Client: The target is an AA1-like domain-containing protein from Clavicipitaceae: MHISTILTISLATTAFSRAADKVCTSTSSATLTWRITNFDYHSLETFTTPAHQNDYGSANFTLENSALSYRTTCAGVSAQAPDYFYGDKVYECETPADEKGDMSRFAFDKKSGVLRINQTWVCERDGSRFDGLGEVRLDLKCREDRWVNPEWKMGEDYSRRSVSCGRVDVPVNITYLQGTA

The starting minibinder is: MLELDEASQTLDGGRSLDAPLSFLDLVEILSDAPDGEYDVKQRLPDGSIRKMKVFVDDGDIRMIFEREDEQ

This is the structural model for those sequences.
């Protein structure tokens, strides 16, 4: 008789497992934040002559969503000195090729420090889909380095200016979430 | 100028579910509901409660989380 009671407990465990089959939908619908890790900005302005300037800016970070089994790599590049990122261009993040329907995008405003995130993701086995928006103001600690060639000659660089800001780990509040089921 | 109840055909305009429920419970209850817009409360796994809107259209559920921190 006691052994039979133990087997009945196993049937109750099976019912609990059925509720857990929609973990992606349950987790996604309760998602309040993303996590940004290793946000890094850098820029380099090079005067190859007093009259010619080459400009490069990049922003890089990892985006984490607890409802997803993968981490998302986000990167943007710009040649639009002096701040490079003005919040008006949307950059698309990397998504695994087998995660059809998933998409992650960002816009960054260097001057204000505002990073905006848009992510769409699919719980394929559950038949649900989510679309989230959120933003955060990054507190970037930036260092600027300047160099001027004191005895400049044609064929040498005239000057360089670099800015490095990083590395920041922060949560991003999701302020708008749309889900379909 | 937008009329929030323009698509509603629900009884008495009673589009609120007062009890905080998990999202899965909300989907189960609302999948059989008349088409329309519903104000609901979601119970989150940490025990906190989030207000949201749910739109029902021929059994399809679309939820929208609203920021309710501004009083």
């Amino acid at each position: 008789m006691h052994i039979s009671t133990i087997l009945t407990i196993s049937l109750a465990t099976t019912a609990f497992s059925r509720a857990a089959d929609k973990v992606c939908t349950s987790t996604s619908s309760a998602t309040l934040t993303w996590r940004i890790t290793n946000f890094d900005y850098h820029s380099l302005e090079t005067f190859t002559t007093p009259a010619h300037q080459n400009d490069y800016g990049s922003a890089n970070f990892t985006l984490e969503n607890s409802a997803l089994s993968y981490r998302t790599t986000c990167a943007g590049v710009s040649a639009q000195a002096p701040d490079y990122f003005y919040g008006d261009k949307v950059y698309e993040c990397e998504t695994p090729a087998d995660e059809k329907g998933d998409m992650s995008r960002f816009a960054f405003d260097k001057k204000s420090g505002v990073l905006r995130i848009n992510q769409t993701w699919v719980c394929e086995r559950d038949g649900s889909r989510f679309d989230g928006l959120g933003e955060v103001r990054l507190d970037l600690k930036c260092r600027e380095d300047r160099w001027v060639n004191p005895e400049w000659k044609m064929g040498e660089d005239y000057s360089r200016r670099s800015v490095s800001c990083g590395r920041v780990d922060v949560p991003v509040n999701i302020t708008y979430l749309q889900g379909t089921a | 100028m937008l009329e929030l109840d323009e698509a509603s055909q629900t009884l008495d305009g009673g589009r609120s579910l007062d009890a905080p429920l998990s999202f899965l419970d909300l989907v189960e209850i609302l999948s059989d509901a008349p088409d329309g817009e519903y104000d609901v409360k979601q119970r989150l796994p940490d025990g906190s409660i989030r207000k949201m809107k749910v739109f029902v259209d021929d059994g399809d559920i679309r939820m929208i989380f609203e920021r309710e921190d501004e009083q």

Consultant: Every structure and every effect on binding discussed here comes from computation, not experiment.

Client: What does Phe23Tyr do?

Consultant: It is expected to hurt. In the binder's first helix, Phe23 rests against target Thr25 and Ser29. With tyrosine the complex cannot be modelled reliably, perhaps because the added hydroxyl fits poorly there. The starting design remains the current lead.

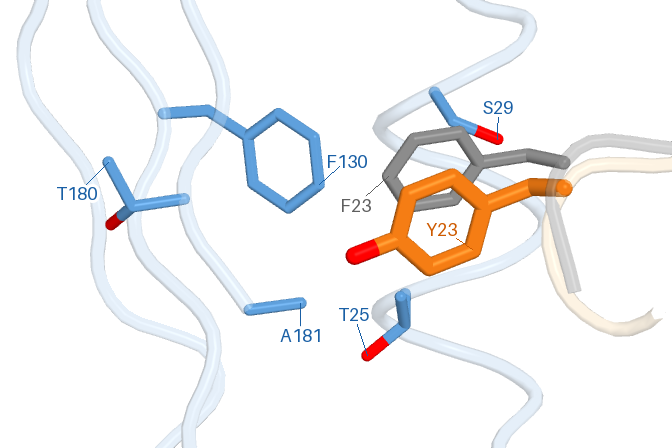
Phe23Tyr laid onto the earlier pose near target Thr25 and Ser29, with the old side chain gray, the new one orange and target residues blue. Each close-up shows one of several predicted models, with close polar atoms joined by dashes; the text goes by what most predictions agree on, which may be fewer bonds.

Client: And Phe23Tyr/Pro45Ala/Arg50Lys?

Consultant: This variant ranks worse, with an uncertain pose. Binder Pro45 touches target Ala30, while Arg50 hydrogen-bonds to the backbone of target Ser29 and Thr31. Lysine has fewer hydrogen-bond donors, but the tyrosine alone could explain the result.

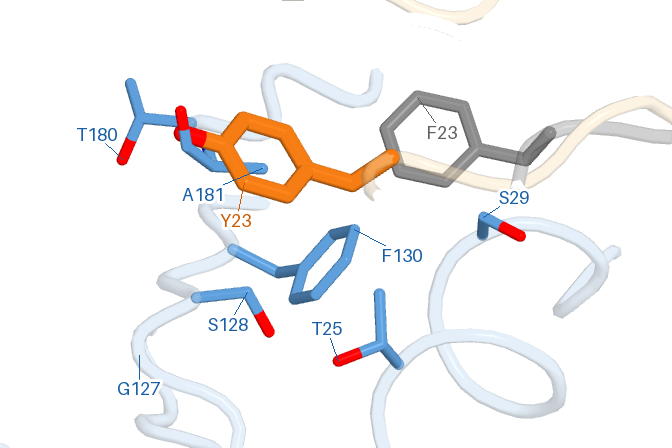
Phe23Tyr in this variant, overlaid on the earlier pose beside target Thr25 and Ser29.

Client: What about Leu24Asp/Lys41Leu/Met63Ser?

Consultant: That is predicted to impair binding, and no dependable pose emerges. Aspartate puts a charge where helical Leu24 lies against target Lys22 and Thr25. Serine shortens Met63, which reaches target Ser29 and Gly179 from the binder's third strand. Lys41 has no stable contact.

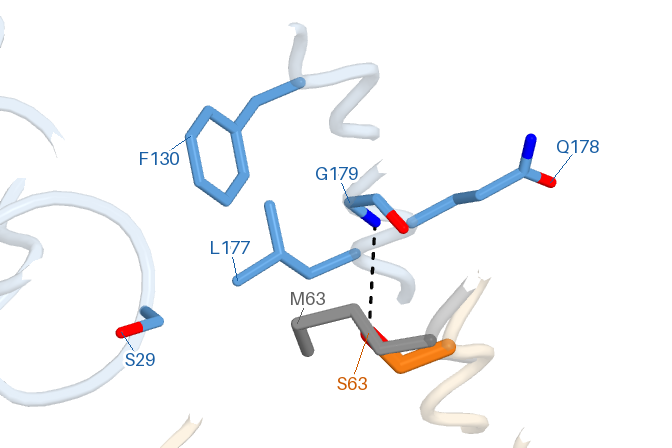
Met63Ser with target Ser29, Phe130 and Gly179.

Client: How does Ser22Asp/Met63Ser/Glu66Phe fare?

Consultant: It is expected to help and becomes the current lead. Ser63 gives up methionine's side-chain contacts but keeps the backbone hydrogen bond to target Gly179. The binder shifts: Phe65 gains target Ser29, Phe130 and Gln178, while Leu44 and Arg50 leave target Leu32. The smaller serine may make room for this, though no mutation can be credited alone. Positions 22 and 66 make no consistent contact in this model.

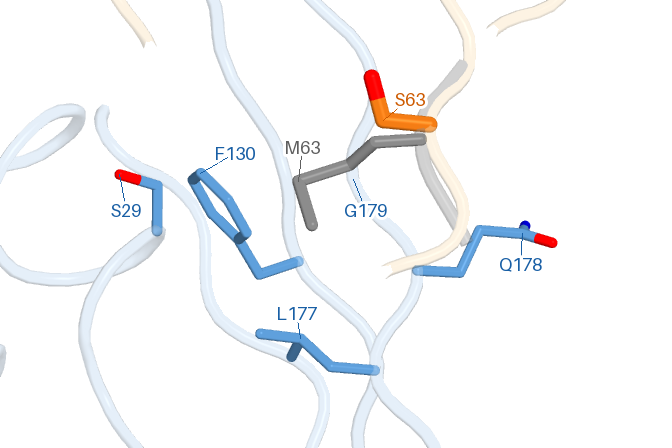
Met63Ser in this variant, near target Ser29, Phe130 and Gly179.

Client: What happens with Ser16Thr?

Consultant: It ranks better, so it joins the current lead. Neither residue at this loop position steadily touches the target. Elsewhere, binder Glu68 gains a hydrogen bond to target Asn173, but the contacts do not explain how threonine brings that about.

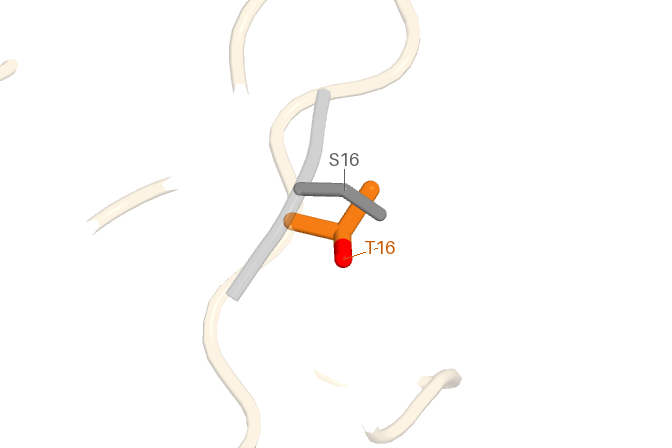
Ser16Thr, with the old binder laid onto the new pose and no target residue close enough to draw.

Client: And Leu4Met/Leu24Gly/Glu68Leu?

Consultant: A large predicted loss, so the current lead stays. Gly24 trades leucine's contacts with target Lys22 and Thr25 for a backbone hydrogen bond to target Ser26. Leu68 cannot make glutamate's side-chain hydrogen bond to target Asn173, and its backbone pairs with target Leu177 instead of Thr175, suggesting that the strand slips. Binder Phe65 also loses target Phe130. Position 4 stays clear of the interface.

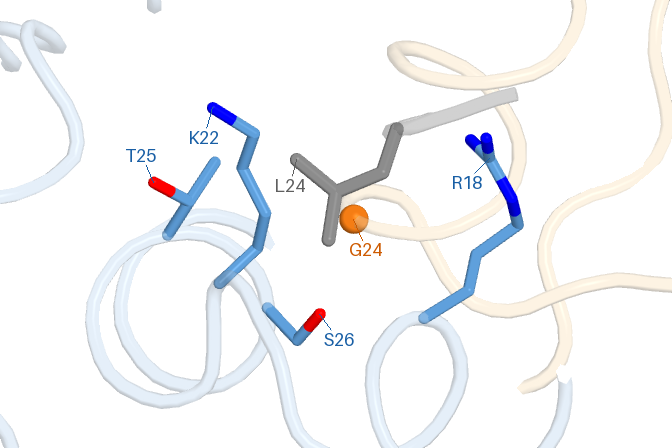
Leu24Gly beside target Lys22, Thr25 and Ser26.

Client: What about Leu2His/Leu44Lys/Phe66Ala?

Consultant: This ranks far worse and has no trustworthy pose. In the current lead, Phe66 now lies against target Ile174 and Thr175 and pairs through its backbone with target Leu177. Alanine removes that ring, while lysine brings charge to Leu44's contact with target Ala30. Either could matter, whereas Leu2 has no lasting contact.

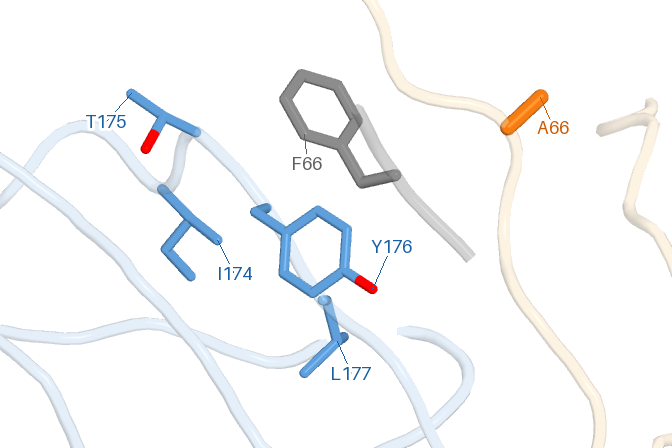
Phe66Ala on the earlier pose, along target Ile174 to Leu177.

Client: How about Gly59Leu/Ile61Tyr/Phe66Tyr?

Consultant: It is expected to hurt badly, and the binder's placement is unclear. Binder Gly59 grazes target Ala181, and Ile61 pairs with that residue's backbone. Larger side chains might crowd this end of the strand or strain the glycine loop. The effect of the hydroxyl at 66 cannot be separated out.

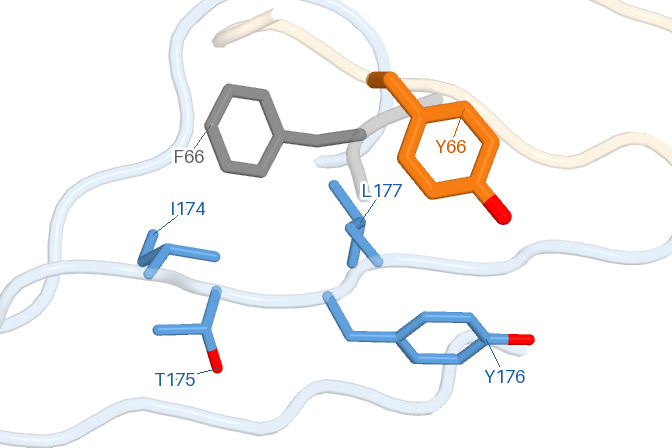
Phe66Tyr overlaid on the earlier pose near target Ile174, Thr175 and Leu177.

Client: What does Asp22Met/Glu28Met/Arg62Pro do?

Consultant: It is predicted to impair binding severely, leaving the pose unresolved. Methionine cannot keep binder Glu28's salt bridge to target Arg18. Arg62 touches target Thr180, and proline, lacking a backbone NH, probably disrupts the pairing strand. Asp22 has no steady partner.

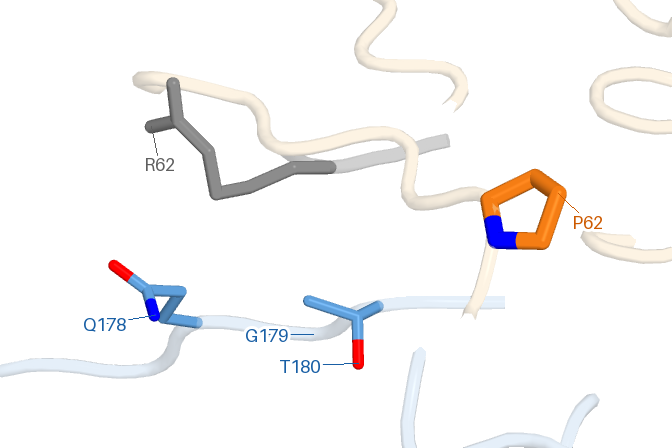
Arg62Pro on the earlier pose, beside target Gln178, Gly179 and Thr180.

Client: And Phe23Leu/Glu28Leu/Ser63Gly?

Consultant: Expect a large predicted loss, without a reliable complex. Leucine offers less surface than the Phe23 ring, which touches target Thr25, Ser29 and Ala181. The salt bridge to target Arg18 is again impossible, and flexible glycine may loosen the strand where Ser63 pairs with target Gly179.

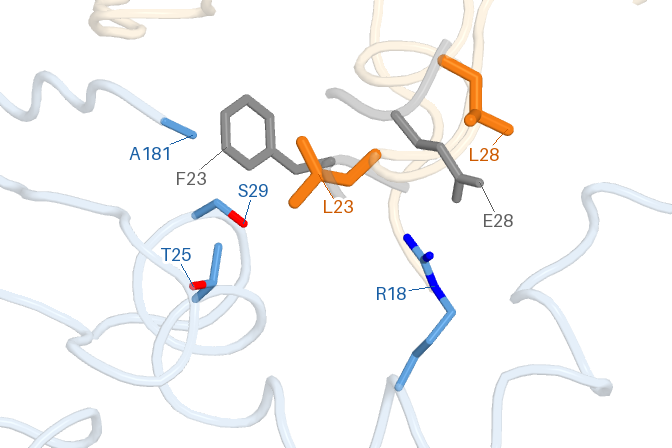
Phe23Leu/Glu28Leu laid onto the earlier pose near target Arg18, Thr25, Ser29 and Ala181.

Client: What about Asp25Ala/Arg43Gln/Arg67Ile?

Consultant: The variant ranks much worse, and its position is uncertain. Binder Arg67 lies against target Tyr176, and a long, charged side chain may suit that aromatic ring better than branched isoleucine. Asp25 only brushes target Arg18 and Arg43 has no regular contact, so the contacts hardly explain so large a drop.

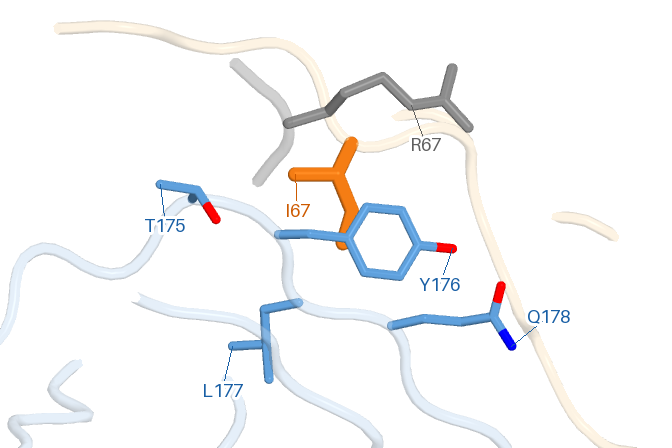
Arg67Ile overlaid on the earlier pose near target Tyr176.

Client: How does Met1Asn/Gln42Glu/Ile61Val do?

Consultant: It is expected to hurt greatly, with no clear binding arrangement. Binder Gln42 hydrogen-bonds to the backbone of target Ser29, and glutamate lacks the amide donor that this may require. Valine could in principle keep Ile61's backbone bond to target Ala181, and Met1 makes no stable contact. Glutamate is thus a suspect, though untested alone.

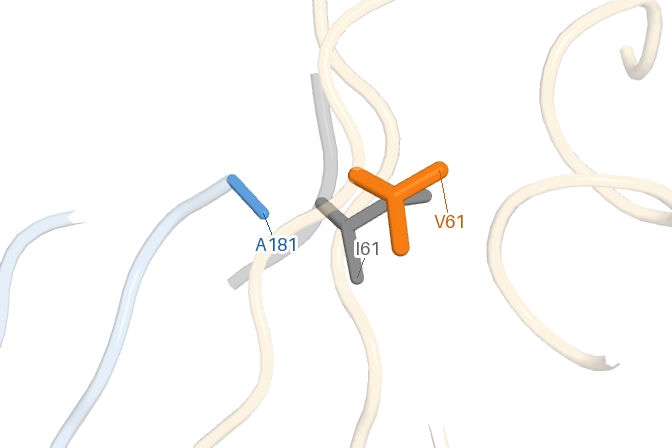
Ile61Val on the earlier pose beside target Ala181.

Client: And Arg50Leu/Phe66Glu/Glu68Val?

Consultant: That ranks far worse, and the pose is doubtful. Leucine cannot supply Arg50's hydrogen bond to target Ser29, nor valine Glu68's to target Asn173. Glutamate replaces the ring against target Ile174 and Thr175 with a charge. Several separate holds are probably weakened together.

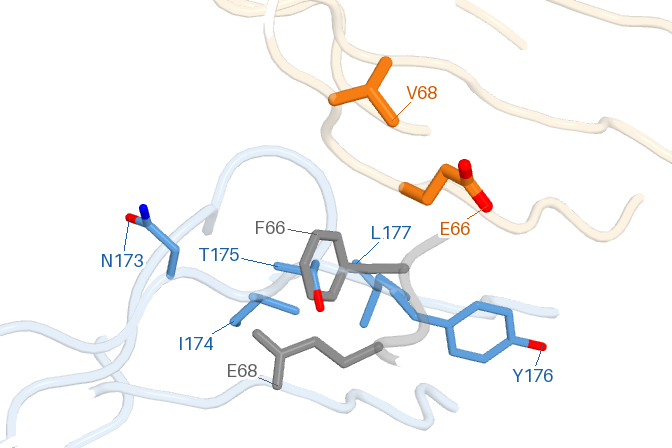
Phe66Glu/Glu68Val along target Asn173 to Leu177.

Client: What about Phe23Trp/Ile64Leu/Phe65Thr?

Consultant: It is predicted to improve binding greatly and becomes the current lead. Trp23 meets target Ser29 and Ala30, where phenylalanine met Thr25, Ser29 and Ala181. Leu64 leaves isoleucine's partners, target Tyr176 and Gln178, for Ser29 and Leu177, both formerly touched by Phe65. Thr65 only skims target Tyr176 to Gln178.

The backbone bonds to target Gly179 and Ala181 now come from binder Leu64 and Arg62, previously Ser63 and Ile61. This part of the strand appears to slide by one residue, letting leucine take over some of Phe65's role, while binder Leu24 loses target Lys22 and Thr25. The credit belongs to the combination.

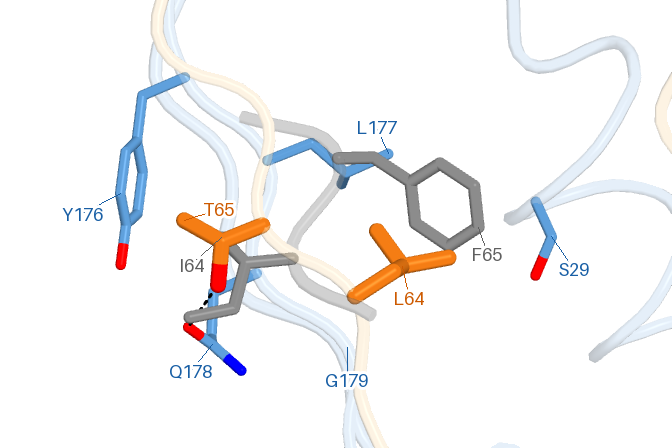
Ile64Leu/Phe65Thr, with the old binder laid onto the new pose, near target Ser29 and Tyr176 to Gly179.

Client: What does Thr65Glu do?

Consultant: It brings a large predicted loss, and the complex becomes uncertain. Thr65's faint contacts with target Tyr176, Leu177 and Gln178 explain little. Threonine favors strands, so glutamate may destabilize the pairing or place an unwelcome charge beside it.

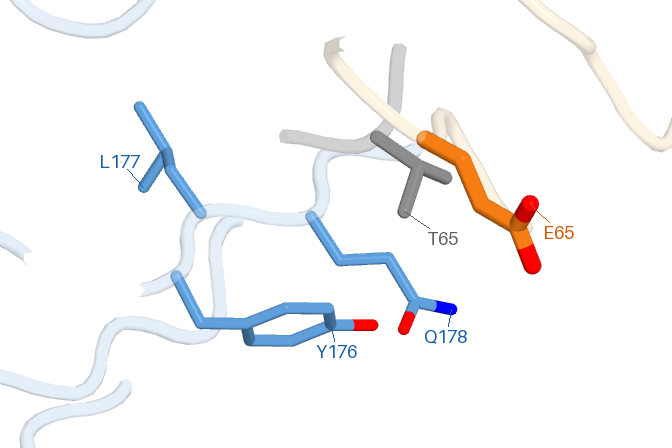
Thr65Glu near target Tyr176, Leu177 and Gln178.

Client: Which design is best overall?

Consultant: The one carrying Ser16Thr/Ser22Asp/Phe23Trp/Met63Ser/Ile64Leu/Phe65Thr/Glu66Phe. It ranks far better than the start and has a confidently predicted interface.

Its sequence is: MLELDEASQTLDGGRTLDAPLDWLDLVEILSDAPDGEYDVKQRLPDGSIRKMKVFVDDGDIRSLTFREDEQ

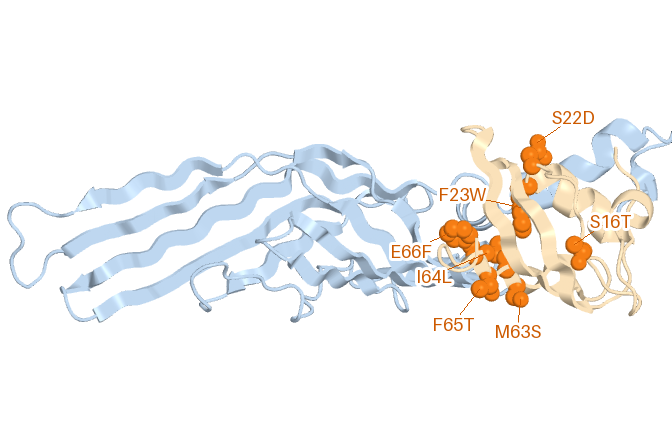
The whole final complex, with the target pale blue, the binder pale orange and side chains that differ from the start as orange spheres.

Client: So what does this target want from a binder?

Consultant: The predictions favor a strand running antiparallel to the target's C-terminal strand, with binder positions 62, 64, 66 and 68 making backbone bonds to target Ala181, Gly179, Leu177 and Thr175. Along it they favor small Ser63, hydrophobic Leu64 and Phe66 against target Leu177, threonine at 65, Arg67 against target Tyr176, and Glu68 reaching target Asn173. Around target Ser29, they favor a large aromatic, Trp23, and hydrogen-bond donors, Gln42 and Arg50.

They argue against tyrosine at 23 and glutamate at 65, each tried alone in the lead of its time. Less certainly, because those mutations came in groups, they disfavor proline or glycine in the pairing strand, replacing Phe66, and removing the hydrogen-bonding side chains at 42, 50 and 68.